Researcher: The target is a DUF952 domain-containing protein from Kitasatospora, and the binder is a 70-residue minibinder.

Target sequence: MILHLAPLDDWLRDPGRPYSATSLLTDGYIHCSPDEPTALAVANVFFAAAPDPLMALLIEEDRVEPMIRWEAPTGDRPPGTAPDVLFPHIYGRLNRTAVVGLEKLERGPDGRWARFLPWS

Starting design: SEARRKEDVQRVFRIHNKAYEIVNKVVKDPARRERLRADLRKAMRALVAENPQFLPGADLEAFFAEQDAQ

Predicted complex (target, then binder):
Amino acid sequence: MILHLAPLDDWLRDPGRPYSATSLLTDGYIHCSPDEPTALAVANVFFAAAPDPLMALLIEEDRVEPMIRWEAPTGDRPPGTAPDVLFPHIYGRLNRTAVVGLEKLERGPDGRWARFLPWS
Amino acid sequence: SEARRKEDVQRVFRIHNKAYEIVNKVVKDPARRERLRADLRKAMRALVAENPQFLPGADLEAFFAEQDAQ
């Protein structure tokens, strides 16, 4: 299972069609994380000011129709991640049939993203 | 296979239901909430209409009414 972070509004844009993150247009793929601790680190580096609610899409890798490549970070590794971390990248629009769950990220008292709340 | 297609349709429907619950619970701005509701209703209605064999007995209008009343 891999995770993708999206503001709720982005996930729900045109919900009858495959999901497209902005990164698909700018980078050529959808950014994912290998696990929740890595996704939390990514949230605090790249989504610190994201509008509420910020969602984690729980994705079953073997149901994803586009190609997935596990790749090293292209820039600086997000702080708090393993030194040899690889990130799953989805090279195409995400079929919504691959999403098996939604979690909402919750901020702690310091305003940083602190945890995931399951919405099973 | 048909079993796989059924599972896929039922999963998307369940996730859309969950998203509708999330919108009603956590989106407080009325205009934003109604926009997201409307988009989801359209998608969920289309899913049921296109797949009655995989979603028998779905009563979307009752579901929407119950969720919106909370």

How does the binder sit?

Modeller: Its first helix runs from the target's Glu60, Arg63 and Thr97, past Val100 to Leu102, to Trp119. Its second helix meets the target's Asp9, Leu12 and Pro15. All structures and outcomes here are model predictions, so experiments could show something different.

Researcher: With glutamate in place of the binder's Arg11, is predicted binding tighter?

Modeller: No, far weaker. Arginine forms a salt bridge with the target's Glu60, hydrogen-bonds to Thr97's backbone and rests on Val100 and Arg63. Glutamate only grazes this patch, and its negative charge probably sits badly near Glu60.

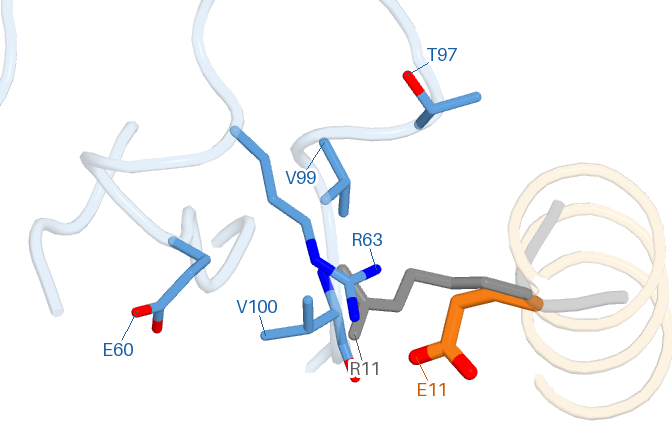
Glutamate (orange) in place of the binder's Arg11 (gray), with the target's Glu60, Arg63, Thr97 and Val100 in blue. In every panel, a dashed line is a polar contact in that particular model; the text goes by what most predictions agree on, which may be fewer bonds.

Researcher: Is serine in place of Leu36, on the second helix, predicted to be better, worse or a tie?

Modeller: Worse. Leucine lies against the target's Asp9 and Leu12, while the small, polar serine hardly reaches Leu12. The binder's Arg35 also loses its salt bridge to Asp9, so the leucine may steady this whole stretch.

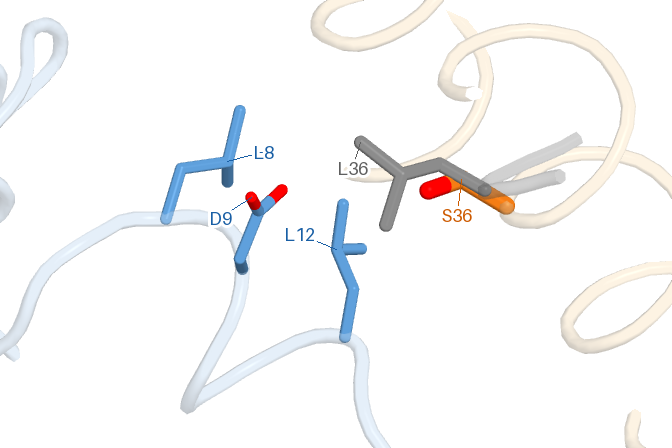
Serine in place of Leu36, beside the target's Leu8, Asp9 and Leu12.

Researcher: How would you class isoleucine in place of Val26, on the first helix?

Modeller: Strongly affinity-reducing, by prediction. It keeps valine's contacts with the target's Pro53 and Lys104 and adds Trp119, while the binder's Arg32 loses a hydrogen bond to the backbone of the target's Asp52. That hardly explains so large a drop.

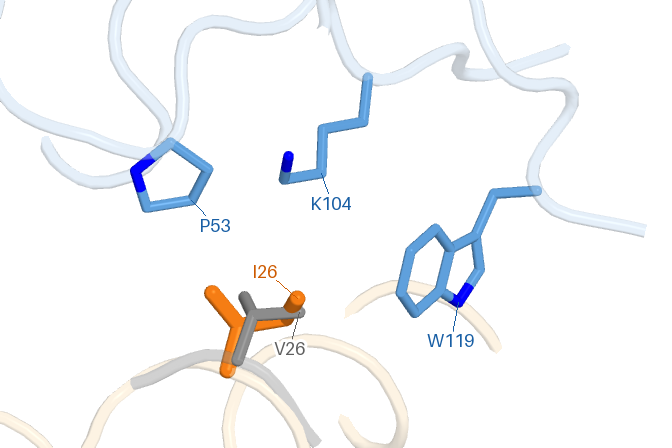
Isoleucine in place of Val26, beside the target's Pro53, Lys104 and Trp119.

Researcher: Does methionine in place of Arg11 bind more tightly than the working design?

Modeller: No, about as tightly in the model, so arginine stays. Methionine gives up the salt bridge and hydrogen bond but still leans on the target's Val100, which the binder's Ile15 now touches too. A long neutral chain apparently suffices, suggesting that glutamate's trouble goes beyond the lost bridge.

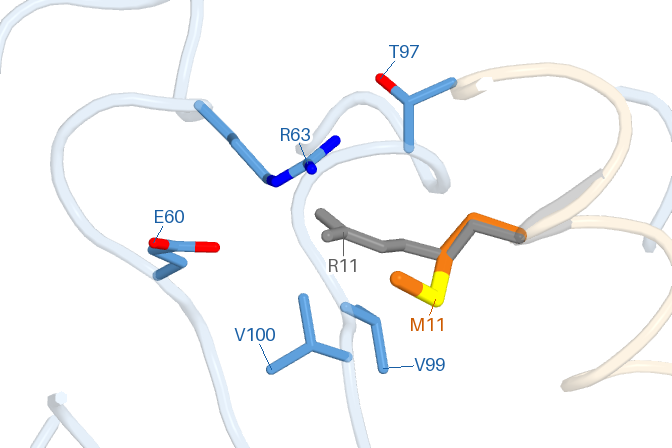
Methionine in place of Arg11, beside the target's Glu60, Arg63, Thr97 and Val100.

Researcher: What tag does leucine in place of Ile15 get?

Modeller: Far worse, as computed. Isoleucine sits on the target's Gly101 and Leu102. Leucine keeps both and adds Val99, though the binder's Arg11 parts from Glu60. The side chains are the same size but branch differently, so shape probably matters against this strand.

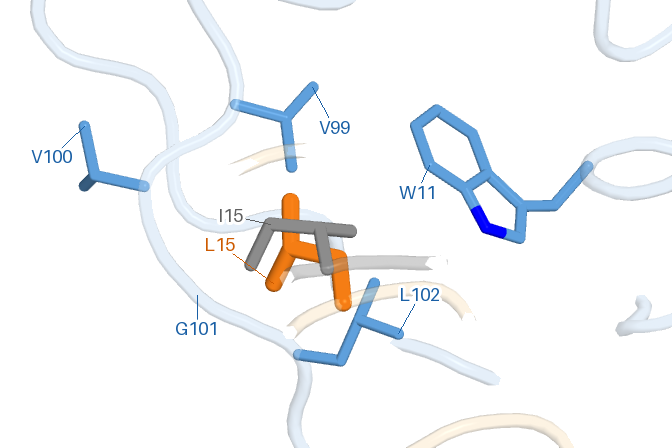
Leucine in place of Ile15, beside the target's Val99, Gly101 and Leu102.

Researcher: Is phenylalanine in place of Asp8 affinity-enhancing, affinity-reducing or neutral?

Modeller: It is predicted to reduce affinity sharply. Aspartate pairs with the target's Arg63 and touches Thr97. The variant has no reliable placement on the target, so its contacts are unknown, but lost charge and added bulk are plausible causes.

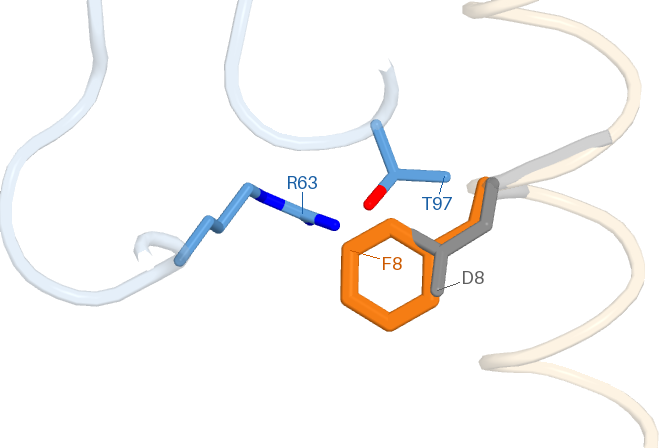
Phenylalanine in place of Asp8, laid onto the earlier design's pose beside the target's Arg63 and Thr97.

Researcher: Does glutamate in place of Lys18 tighten binding?

Modeller: Yes, the prediction is tighter, and the swap joins the working design. Lysine touches the target's Trp119 and Ser120, hydrogen-bonding to the latter's backbone. Glutamate stays on Trp119 and makes its own hydrogen bond to Ser120. That bond may suit the site better, though such similar contacts leave the cause uncertain.

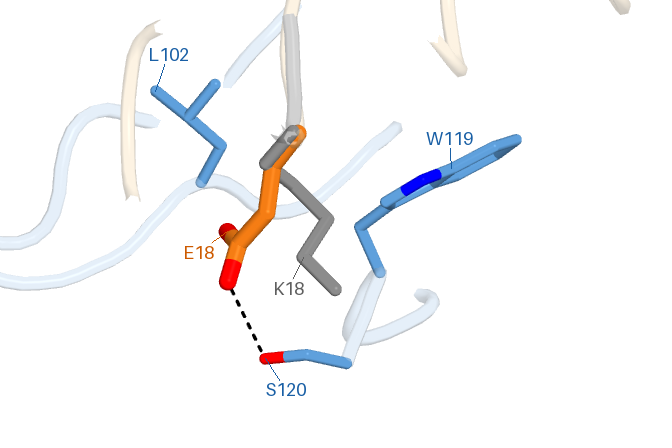
Glutamate in place of Lys18, beside the target's Leu102, Trp119 and Ser120.

Researcher: And tyrosine in place of Val26: better, worse or a tie?

Modeller: Better in the prediction, so it is carried forward with Glu18. Tyrosine keeps the target's Lys104 and trades Pro53 for Trp119, while the binder's Ile22 gains the target's Met55. Isoleucine at position 26 also reaches Trp119, so the benefit probably comes from how the flat ring fits there.

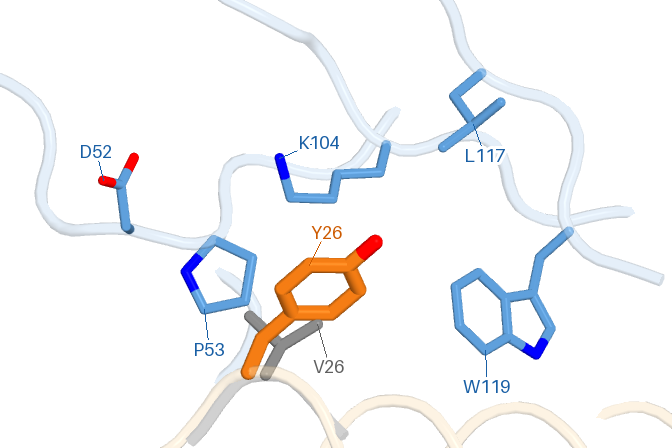
Tyrosine in place of Val26, beside the target's Pro53, Lys104 and Trp119.

Researcher: Which class fits serine in place of Ala19?

Modeller: Affinity-enhancing, the model says, and the working design takes it on as well. Alanine only brushes the target's Leu12 and Leu102. Serine settles against Leu12 and hydrogen-bonds to the target's Trp11, which the binder's Ile15 now also touches. The hydroxyl seems to supply a polar partner with little added bulk.

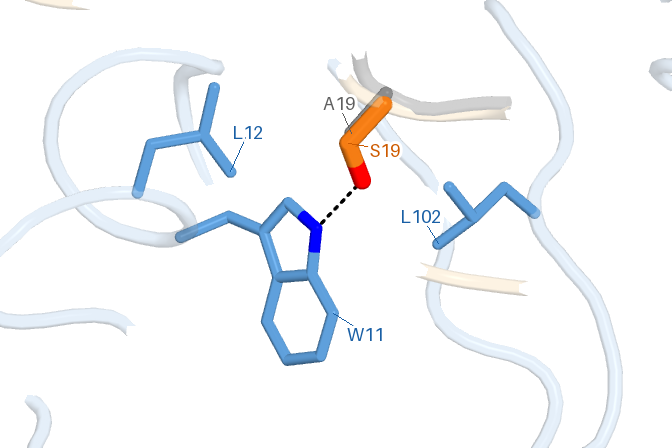
Serine in place of Ala19, beside the target's Trp11, Leu12 and Leu102.

Researcher: With tyrosine in place of Arg35, is the hold any tighter?

Modeller: No, it is expected to be about the same, and the swap is not kept. Arginine's salt bridge to the target's Asp9 disappears, and tyrosine finds no lasting partner. The binder's Ser19 also slips off Leu12. The bridge looks dispensable, perhaps because the binder's Arg32 also pairs with Asp9.

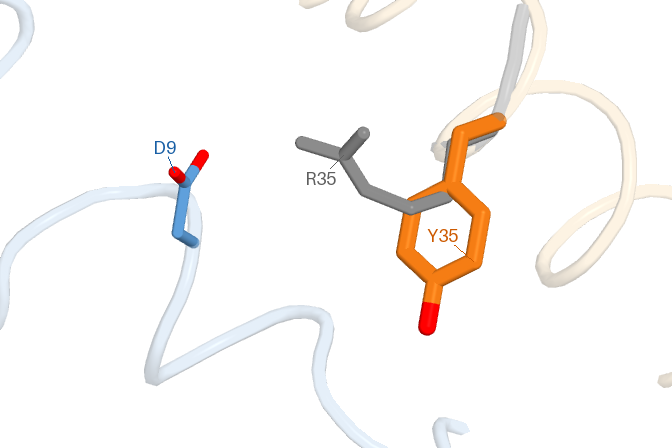
Tyrosine in place of Arg35, near the target's Asp9.

Researcher: How do you tag valine in place of Ile15?

Modeller: Far worse, by prediction. The shorter side chain keeps the target's Trp11 and Leu102 but loses Gly101. Farther along, the binder's Glu18 lets go of Trp119 and Ser120, and Ser19 leaves Leu12. Taken with the leucine result, this suggests the site needs both isoleucine's length and its branching.

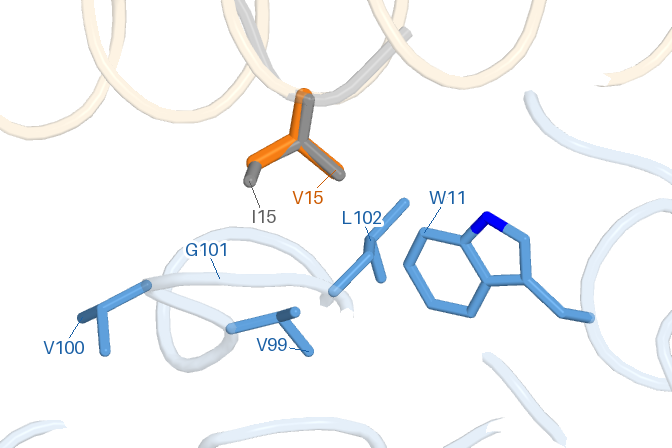
Valine in place of Ile15, beside the target's Trp11, Gly101 and Leu102.

Researcher: How does phenylalanine in place of Val23 affect affinity?

Modeller: Computed affinity falls steeply. Valine barely reaches the target's Leu8 and Leu12. The ring does press on Leu12, but the binder's Arg11, Arg14 and Glu18 lose their polar links to the target's Glu60, Val100 and Ser120, respectively. The extra bulk may shift the first helix.

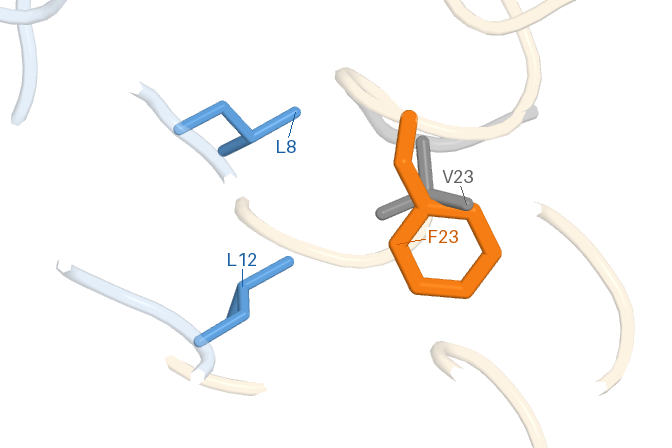
Phenylalanine in place of Val23, beside the target's Leu8 and Leu12.

Researcher: Does glutamine in place of Glu21 bind more tightly?

Modeller: No, predicted binding is about level, so glutamate remains. Both rest on the target's Trp119 and hydrogen-bond to it, so the charge seems unnecessary. The binder's Glu18 loses its bond to Ser120 and Ser19 its contact with Leu12, without evident cost.

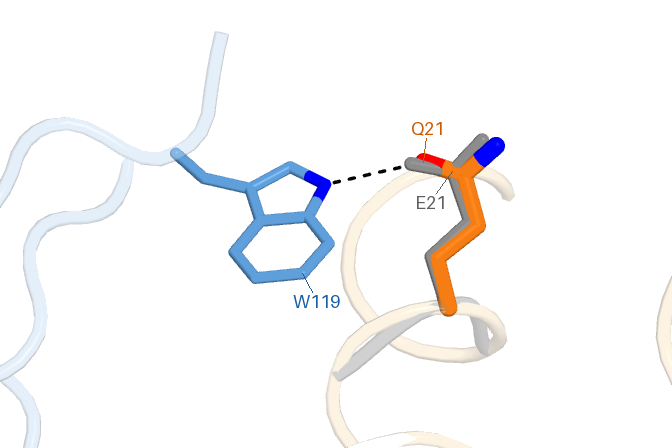
Glutamine in place of Glu21, beside the target's Trp119.

Researcher: Better, worse or a tie for lysine in place of Arg14?

Modeller: A predicted tie, leaving the working design unchanged. Arginine hydrogen-bonds to the backbone of the target's Val100, whereas lysine makes no consistent contact. That bond apparently contributes little.

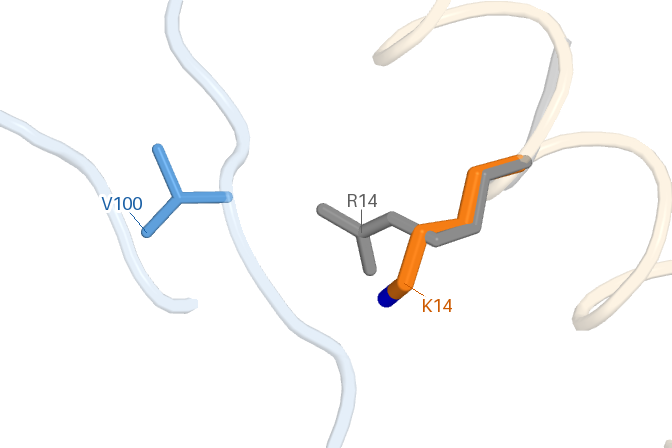
Lysine in place of Arg14, near the target's Val100.

Researcher: How would you classify proline in place of Asp39?

Modeller: Neutral in the model, and not adopted. Either residue touches the target's Pro15. The binder's Val12 and Leu36 pick up the target's Arg96 and Leu8, respectively, while Arg35 loses Asp9. Proline often disturbs a helix, but here the changes may balance out.

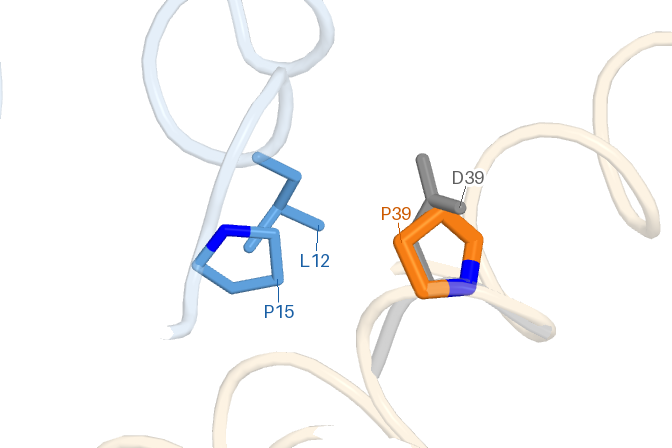
Proline in place of Asp39, beside the target's Leu12 and Pro15.

Researcher: Is binding tighter with arginine in place of Ala43?

Modeller: No, it is predicted to be much looser. Alanine sits against the target's Pro15, and arginine extends to Gly16 as well. But the binder's His16 loses Pro15, Ser19 loses Leu12 and Arg11 loses Glu60. A long side chain against this loop probably nudges the binder out of position.

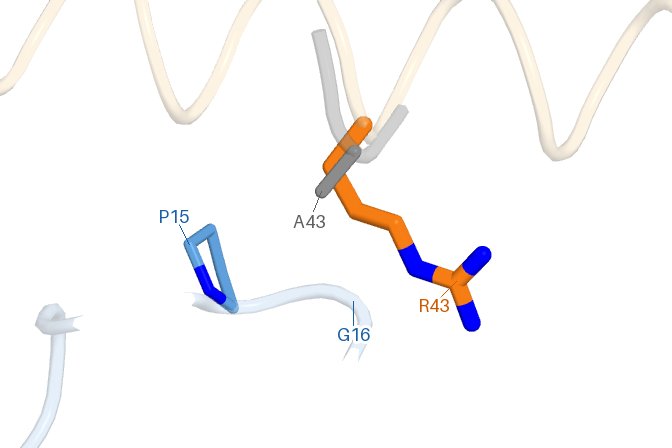
Arginine in place of Ala43, beside the target's Pro15 and Gly16.

Researcher: Which design comes out best overall?

Modeller: The one with Glu18, Ser19 and Tyr26. Its predicted binding is far better than the starting design's, and its interface is modelled with confidence.

Final design: SEARRKEDVQRVFRIHNESYEIVNKYVKDPARRERLRADLRKAMRALVAENPQFLPGADLEAFFAEQDAQ

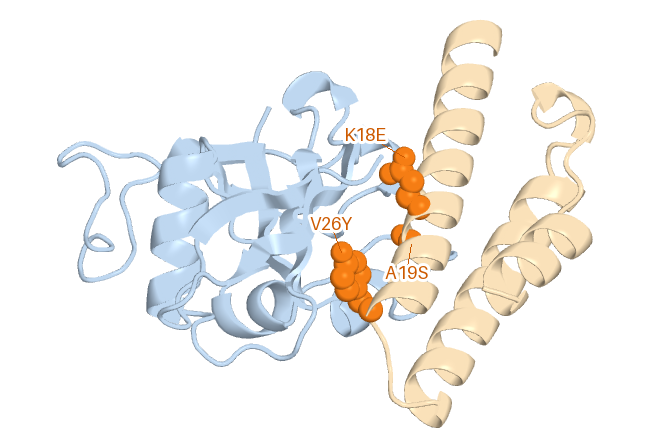
The final complex, with the target pale blue, the binder pale orange and the side chains that differ from the start as orange spheres.

Researcher: So what does this target want from a binder?

Modeller: The predictions favor a closely fitted first helix. That means isoleucine at 15 against the target's Gly101 and Leu102, glutamate at 18 by Ser120, serine at 19 bonding to Trp11, and tyrosine at 26 against Lys104 and Trp119. They also favor aspartate at 8 facing the target's Arg63, arginine or methionine at 11 over Val100 and, on the second helix, leucine at 36 against Leu12.

Binder positions 14, 21, 35 and 39 tolerate the swaps tried. The predictions argue against glutamate at 11, leucine or valine at 15, isoleucine at 26, serine at 36, and bulky side chains at 8, 23 or 43, even where a swap adds a contact of its own.